# Fitting a nanobody to the isomerase domain of FKBP9

A tyrosine in a glycine-flanked stretch of loop, just ahead of a valine and an isoleucine, offers a binder both an aromatic face and a hydrogen-bonding hydroxyl. It belongs to the target, the FKBP-type domain of bovine peptidyl-prolyl cis-trans isomerase FKBP9. The binder was a nanobody of 119 residues.

Target sequence: GDFLRYHYNGTLLDGTFFDSSYSRNRTFDTYIGQGYVIPGIDEGLLGVCIGEKRRIVVPPHLGYGEEGRGNIPGSAVLVFDIHVIDFH

Starting nanobody: QVKLQESGGGLVQPGGSLRLSCASSVPIYDDYFMGWYRQAPGKQRELVAGISGLFFINYADSVKGRFTISRDDAKNTVFLQMNSLTTEDTAVYYCNAVRLYGESGGKYWGQGTQVTVSS

Co-folded model of the target and the binder:
Amino acid sequence: GDFLRYHYNGTLLDGTFFDSSYSRNRTFDTYIGQGYVIPGIDEGLLGVCIGEKRRIVVPPHLGYGEEGRGNIPGSAVLVFDIHVIDFH
Amino acid sequence: QVKLQESGGGLVQPGGSLRLSCASSVPIYDDYFMGWYRQAPGKQRELVAGISGLFFINYADSVKGRFTISRDDAKNTVFLQMNSLTTEDTAVYYCNAVRLYGESGGKYWGQGTQVTVSS
Repeated sequence: GDFLRYHYNGTLLDGTFFDSSYSRNRTFDTYIGQGYVIPGIDEGLLGVCIGEKRRIVVPPHLGYGEEGRGNIPGSAVLVFDIHVIDFH
Repeated sequence: QVKLQESGGGLVQPGGSLRLSCASSVPIYDDYFMGWYRQAPGKQRELVAGISGLFFINYADSVKGRFTISRDDAKNTVFLQMNSLTTEDTAVYYCNAVRLYGESGGKYWGQGTQVTVSS
């Protein structure tokens, strides 16, 4: 899998914020397709290009399921707005 | 660089429990994916459980419901609680860290700790 640098904003379907790389003032840099992130993101980042802005809508079974996690409720649809900065 | 030290392995009877620890020389927080992998004789190394500070926890299907990964950021330590062990869980267990920032994406491994499940 490629090593990707990207920014993201994570919101629930209603727009409620739960996470962002912008809040940390640095990109999220990791290998894609290796299970280091939720399956919906691993799948949704396939085929991205440098500079691309992509919206990934993650159904619960590819995210945090019926149980949720932290401030993400169970059975949540997640929306990630991704801005790809670079490949390594 | 990141140094990882596993502990907590040993010999245990089927149905028993063990708790593995992995001490990191650096803070973990949201900066690293931390994983437990295992390798049984003659088999490929496989991911058992992984955690990152971005709400990501993954488990291999074979351990779901029996194993729990957790971390103590104040102690720079990741744990694997292993319950209801079977002989098929016998393996060397390795701690892994993958940096989630910077351009290199560094990957670091511990030396491993042996877990043996035998009656």

All structures and changes in binding described here came from computation, not experiment. Residues are numbered sequentially along each chain, without an antibody numbering scheme.

## Mutant 1: F33Y/G53A/L54G/F56Y

F33Y in CDR1, with G53A/L54G/F56Y in CDR2, left computed binding about level with the starting design, which was retained. The mutations added hydroxyls to two rings and a methyl at position 53, and removed a leucine side chain. Neither nanobody could be placed reliably on the target, so contacts offered no explanation.

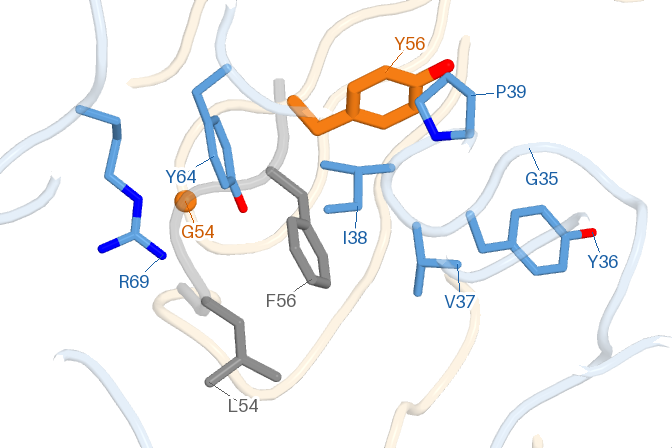
F56Y and L54G near target Tyr36, Val37, Tyr64 and Arg69, with old side chains gray, new ones orange and target residues blue. In every panel, a dashed line is a polar contact in that particular model; only those that persist from model to model count as bonds in the text.

## Mutant 2: G53Y/F56W/R99P

G53Y/F56W in CDR2, with R99P in CDR3, was predicted to bind far better and became the best design so far. A defined complex emerged. Binder Tyr53 rested against target Phe28 and Val37, while Trp56 covered the target's Gly35 to Pro39 stretch and Tyr64. The backbone of binder Pro99 hydrogen-bonded to target Thr30. Large rings suit such a hydrophobic surface, and proline may have stiffened CDR3, but their contributions were not separated.

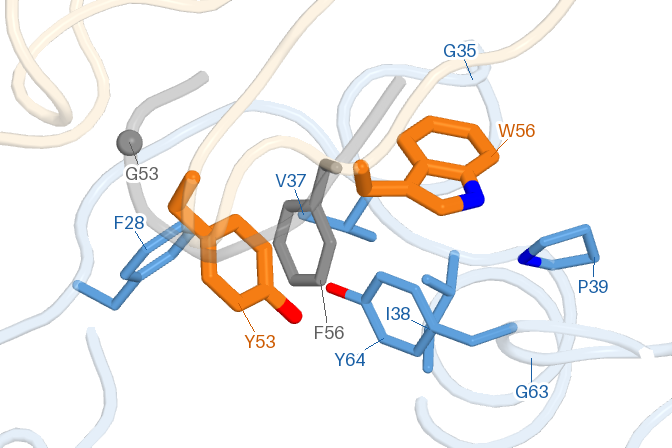
F56W and G53Y with target Phe28, Val37, Ile38, Pro39 and Tyr64.

## Mutant 3: Y53D

With Y53D alone, computed binding went down sharply. Binder Tyr53 had lain against target Phe28 and Val37, whereas aspartate made no lasting contact. Binder Leu54 also lost target Phe18 and Asp19, and binder Phe55 lost its backbone hydrogen bond to target Arg69. A short, charged side chain probably could not fill this greasy space or hold its CDR2 neighbors in place.

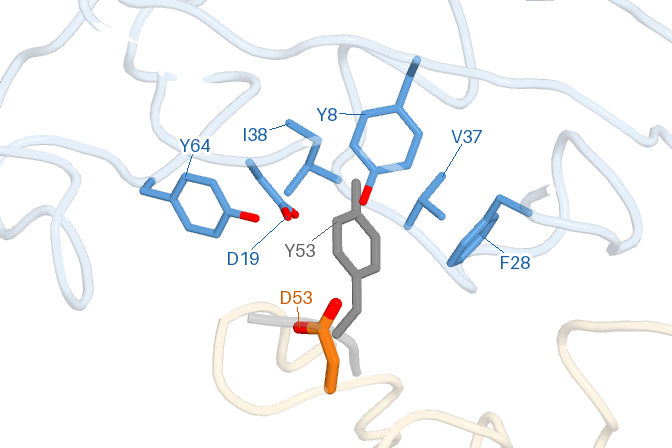
Y53D with target Tyr8, Asp19, Phe28 and Val37.

## Mutant 4: Y53G/L100Y/Y101E

Y53G/L100Y/Y101E scored far below the best design so far, with no dependable placement. Besides removing the CDR2 ring, it altered CDR3, where Leu100 had touched target Phe28 and Thr30 and Tyr101 had leaned on target Arg26. Both had paired backbone to backbone with target Asp29. Any of the three mutations could have upset this fit.

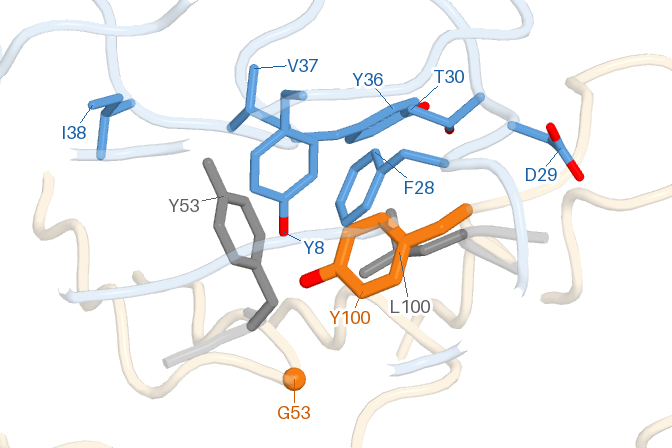
L100Y and Y53G, superimposed on the earlier complex, with target Phe28, Asp29, Thr30 and Val37.

## Mutant 5: F33R/L54R/F55L

F33R/L54R/F55L was predicted to bind much worse, and its position on the target became uncertain. Binder Phe33 had met target Tyr36, Leu54 had met Phe18 and Asp19, and Phe55 had lain against Arg69, hydrogen-bonding to it through the backbone. Replacing two hydrophobic contacts with charged arginines was a plausible cause, although F55L may have contributed.

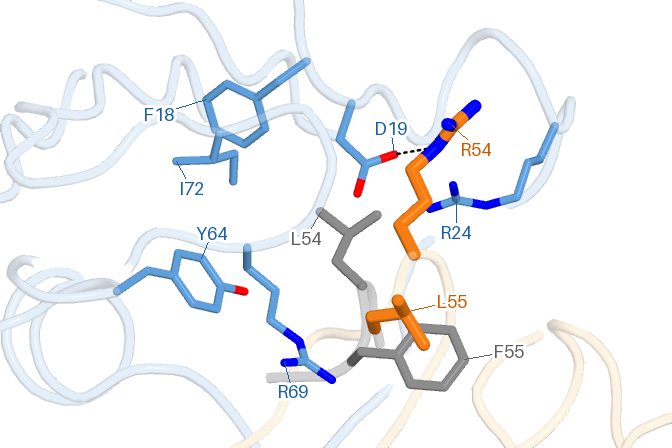
L54R and F55L with target Phe18, Asp19, Tyr64 and Arg69.

## Mutant 6: N58R

The CDR2 mutation N58R raised computed binding and was carried forward. Asparagine had made no persistent contact, but arginine hydrogen-bonded to the backbone of target Gly35. Its longer side chain presumably bridged a gap that asparagine could not, adding a polar contact beside the loop covered by binder Trp56.

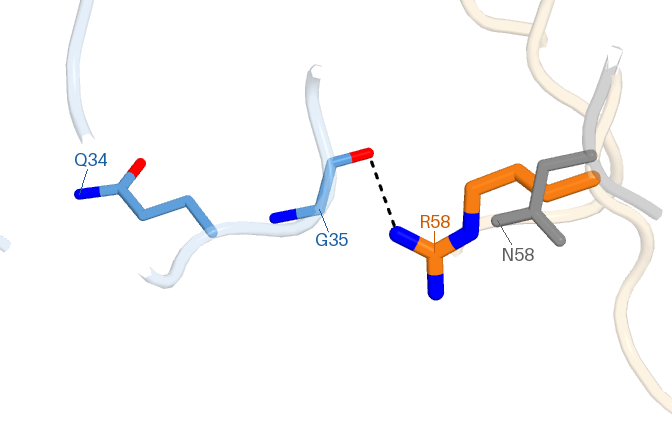
N58R with target Gln34 and Gly35.

## Mutant 7: D31G/L54Q/L100K

For D31G/L54Q/L100K, computed binding fell steeply and no clear complex remained. In CDR1, Asp31 had formed a salt bridge with target Arg26, which glycine cannot do. Binder Leu54 had nestled against target Phe18, Asp19 and Tyr64, and Leu100 against Phe28 and Thr30. Polar replacements probably suited those aromatic neighbors poorly, though no single loss could be blamed.

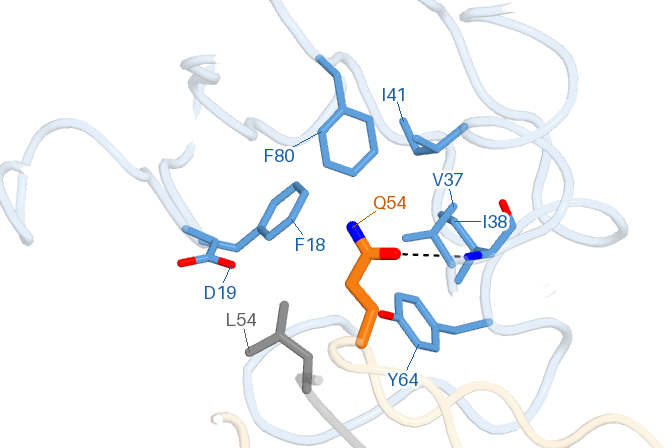
L54Q with target Phe18, Asp19 and Tyr64.

## Mutant 8: Y53M/V98A/L100D/Y101L

Y53M/V98A/L100D/Y101L scored well below the best design so far and yielded no trustworthy complex. Methionine kept position 53 hydrophobic but lacked the ring that had met target Phe28 and Val37. In CDR3, the mutations shortened Val98, which had touched target Tyr36, and replaced both residues whose backbones had paired with target Asp29. The damage may have been cumulative.

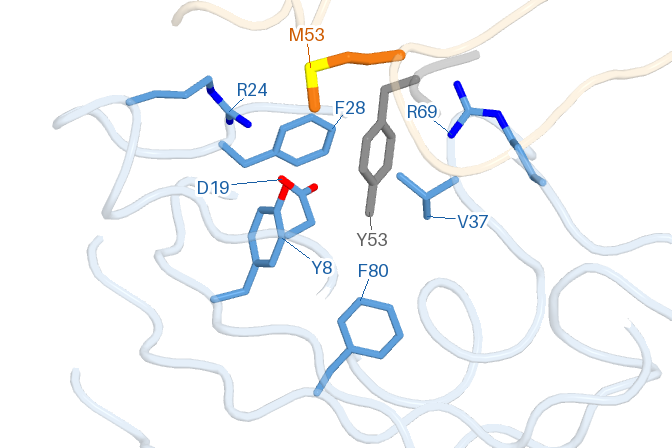
Y53M with target Tyr8, Asp19, Arg24, Phe28 and Val37.

## Mutant 9: F55S/E103R/S104D/G105P

F55S in CDR2, with E103R/S104D/G105P in CDR3, was predicted to bind better and became the best design so far. Binder Ser55 stayed against target Arg69 and hydrogen-bonded to it, as the Phe55 backbone had in an earlier model. Glu103 had only grazed target Phe3, whereas Arg103 lay along target Arg5, despite their like charges, and made a backbone hydrogen bond to Asp29.

Binder Asp104 brushed target Phe3, where serine had made no steady contact. Pro105 kept glycine's backbone hydrogen bond to target Tyr31 and added contact with Phe3. Closer seating of CDR3 may explain the gain, but the credit belonged to the set.

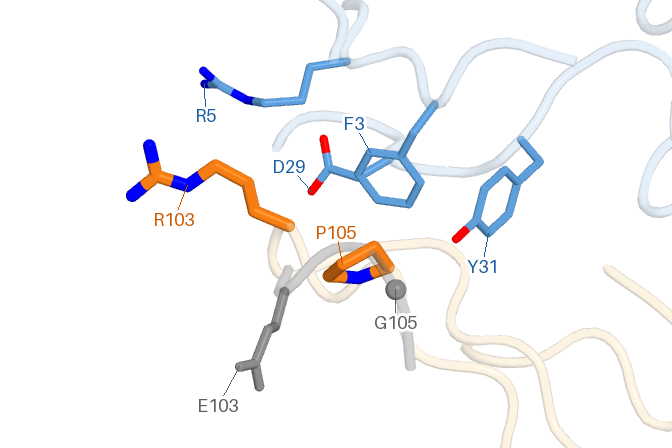
E103R and G105P with target Phe3, Arg5, Asp29 and Tyr31.

## Mutant 10: D31Q/F33Q/S52F

Computed binding went far down with D31Q/F33Q/S52F, and the nanobody had no settled placement. Gln31 lacked the charge that had paired with target Arg26, and Gln33 lacked the ring that had met target Tyr36. In CDR2, Ser52 had hydrogen-bonded to the backbone of that tyrosine. Phenylalanine has no hydroxyl for this role and may also have crowded the loop.

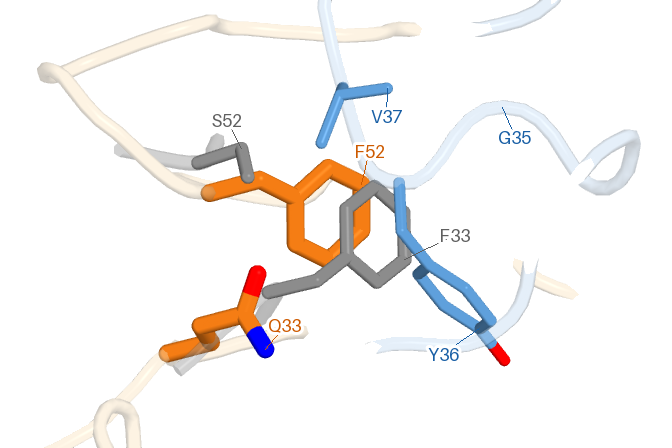
F33Q and S52F with target Gly35, Tyr36 and Val37.

## Mutant 11: L100D

L100D by itself was predicted to bind far worse, leaving no reliable complex. Binder Leu100 had covered target Phe28 and Thr30 while its backbone paired with Asp29. Aspartate could in principle keep that pairing, so the likelier problem was lost hydrophobic contact and a charge placed against a phenyl ring. This mutation alone might have accounted for the outcome of mutant 8.

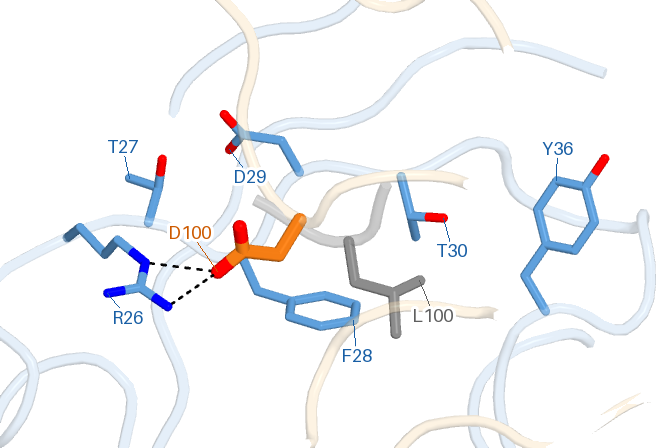
L100D with target Phe28, Asp29 and Thr30.

## Mutant 12: L54P/W56F/R103E

L54P/W56F/R103E scored far below the best design so far and could not be positioned with confidence. Binder Leu54 had touched target Phe18 and Tyr64, and proline may have distorted CDR2 there. Phe56 offered less surface than the tryptophan that had spanned target Val37, Ile38, Pro39 and Tyr64. Glu103 reversed the charge beside target Arg5, but any benefit from that attraction did not rescue the combination.

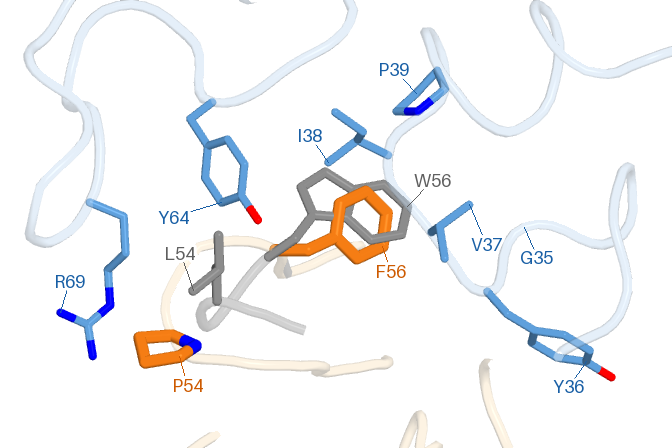
W56F and L54P, superimposed on the earlier complex, with target Val37, Ile38, Pro39 and Tyr64.

## Mutant 13: Y53W/Y101N/K107W

Y53W/Y101N/K107W lowered computed binding greatly, although a defined complex survived. In the best design so far, binder Tyr53 hydrogen-bonded to target Tyr8, Asp19 and Arg24. Tryptophan lost Arg24 but kept the other bonds and reached Val37, Ile41 and Phe80.

In CDR3, Asn101 only skimmed the target, giving up tyrosine's firm contact with Arg26 and its backbone pairing with Asp29. Trp107 still touched target Tyr36 but lost lysine's contact with Tyr31 and hydrogen bonds to Gln34 and Tyr36. Backbone hydrogen bonds from binder Pro99, Arg103 and Pro105 also disappeared. A loosened CDR3 probably outweighed any gain in CDR2.

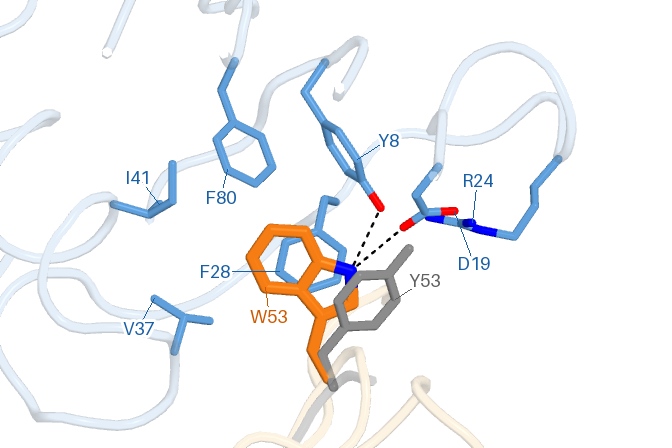
Y53W with target Tyr8, Asp19, Arg24, Phe28, Ile41 and Phe80.

## Mutant 14: D31N/S52E/L54Q/S55D

D31N/S52E/L54Q/S55D was predicted to bind much worse, with no convincing placement. It neutralized the binder's partner for target Arg26 and made the residue against target Phe18 and Tyr64 polar. It also replaced the serines that had hydrogen-bonded to the Tyr36 backbone and to Arg69. Asp55 might have suited that arginine, but Glu52 probably fitted poorly against the target's backbone.

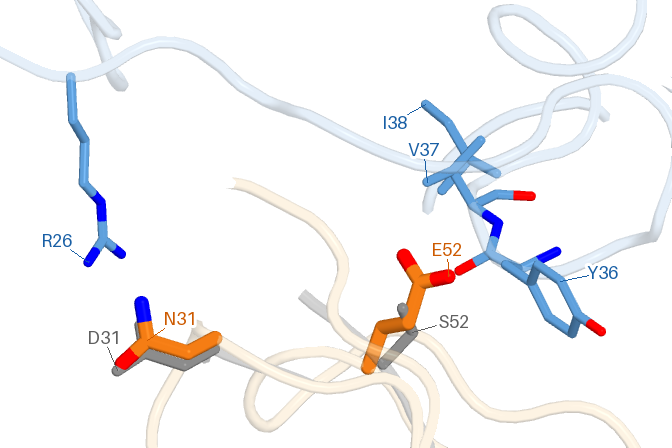
D31N and S52E, superimposed on the earlier complex, with target Arg26, Tyr36 and Val37.

## Mutant 15: R103Y

R103Y left computed binding essentially unchanged, and Arg103 was kept. Tyrosine removed the like-charge pairing with target Arg5 and lay against Phe3, Arg5, Asp29 and Asp86, yet these contacts brought no clear gain. Both residues made the backbone hydrogen bond to Asp29, suggesting that the main chain mattered more here than the choice between these side chains.

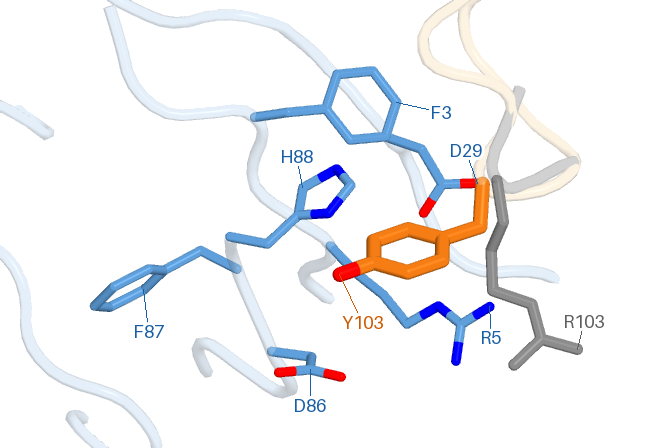
R103Y with target Phe3, Arg5, Asp29 and Asp86.

## Mutant 16: W56M/R58Y/V98Y/K107L

W56M/R58Y/V98Y/K107L sent computed binding far down and left the complex undefined. All four binder positions had bordered the target's Gln34 to Pro39 stretch. The mutations removed the broad ring of Trp56, the arginine that reached Gly35 and the lysine that hydrogen-bonded to Gln34 and Tyr36. Tyr98 may also have been too bulky where valine had met target Tyr36.

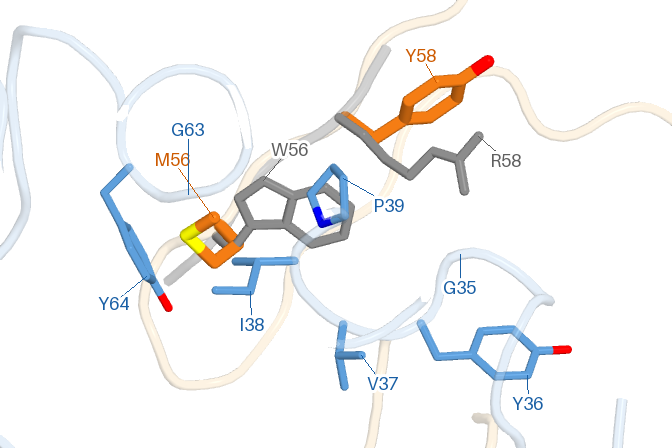
W56M and R58Y, superimposed on the earlier complex, with target Gly35, Val37, Pro39 and Tyr64.

## Mutant 17: D104W

D104W scored below the best design so far. Binder Asp104 had only brushed target Phe3, and tryptophan found no stable contact. Its neighbors Arg103 and Pro105 lost their backbone hydrogen bonds to target Asp29 and Tyr31. A residue with little direct contact therefore seemed to matter through its effect on the shape of CDR3.

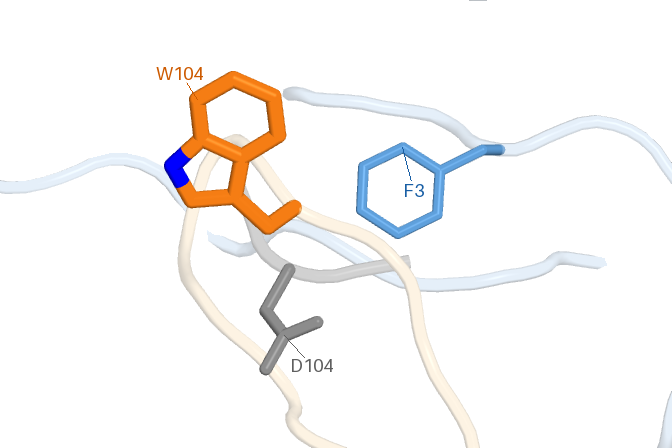
D104W with target Phe3.

## What the predictions favor

The best design overall was mutant 9, which carried G53Y/F55S/F56W/N58R/R99P/E103R/S104D/G105P. It was predicted to bind far better than the starting nanobody, with a confidently modelled interface.

Final nanobody: QVKLQESGGGLVQPGGSLRLSCASSVPIYDDYFMGWYRQAPGKQRELVAGISYLSWIRYADSVKGRFTISRDDAKNTVFLQMNSLTTEDTAVYYCNAVPLYGRDPGKYWGQGTQVTVSS

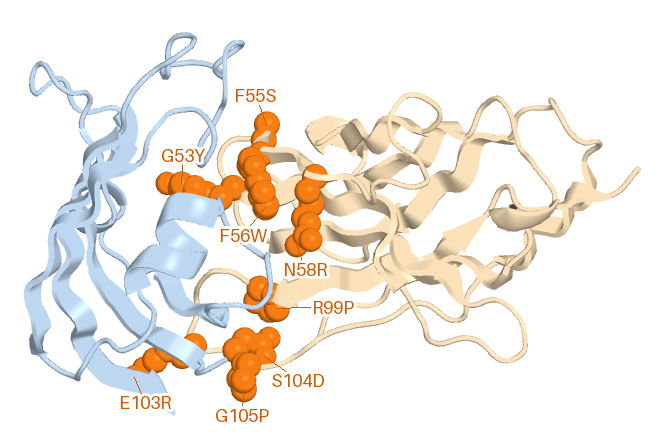
The final complex, with the target pale blue, the binder pale orange and side chains that differ from the start as orange spheres.

The predictions favor hydrophobic anchors in both CDR2 and CDR3. Single mutations supported tyrosine at binder position 53, against target Phe28 and hydrogen-bonded to Tyr8, Asp19 and Arg24, and leucine at 100, over Phe28 and Thr30. They also supported arginine at 58, which reached the target's Gly35 backbone.

Evidence from combined mutations was less direct. It favored Trp56 across target Val37 to Pro39, Leu54 against Phe18 and Tyr64, and an acidic residue at 31 opposite Arg26. Target Tyr36 was best surrounded by hydrophobic Phe33 and Val98, with hydrogen bonds from Ser52 and Lys107.

The models also favor a CDR3 whose backbone stays bonded to target Asp29, Thr30 and Tyr31, with Tyr101 against Arg26 and either arginine or tyrosine at 103. They argue against aspartate at 53 or 100, tryptophan at 104, and combinations that gain side-chain contact at the cost of those backbone bonds.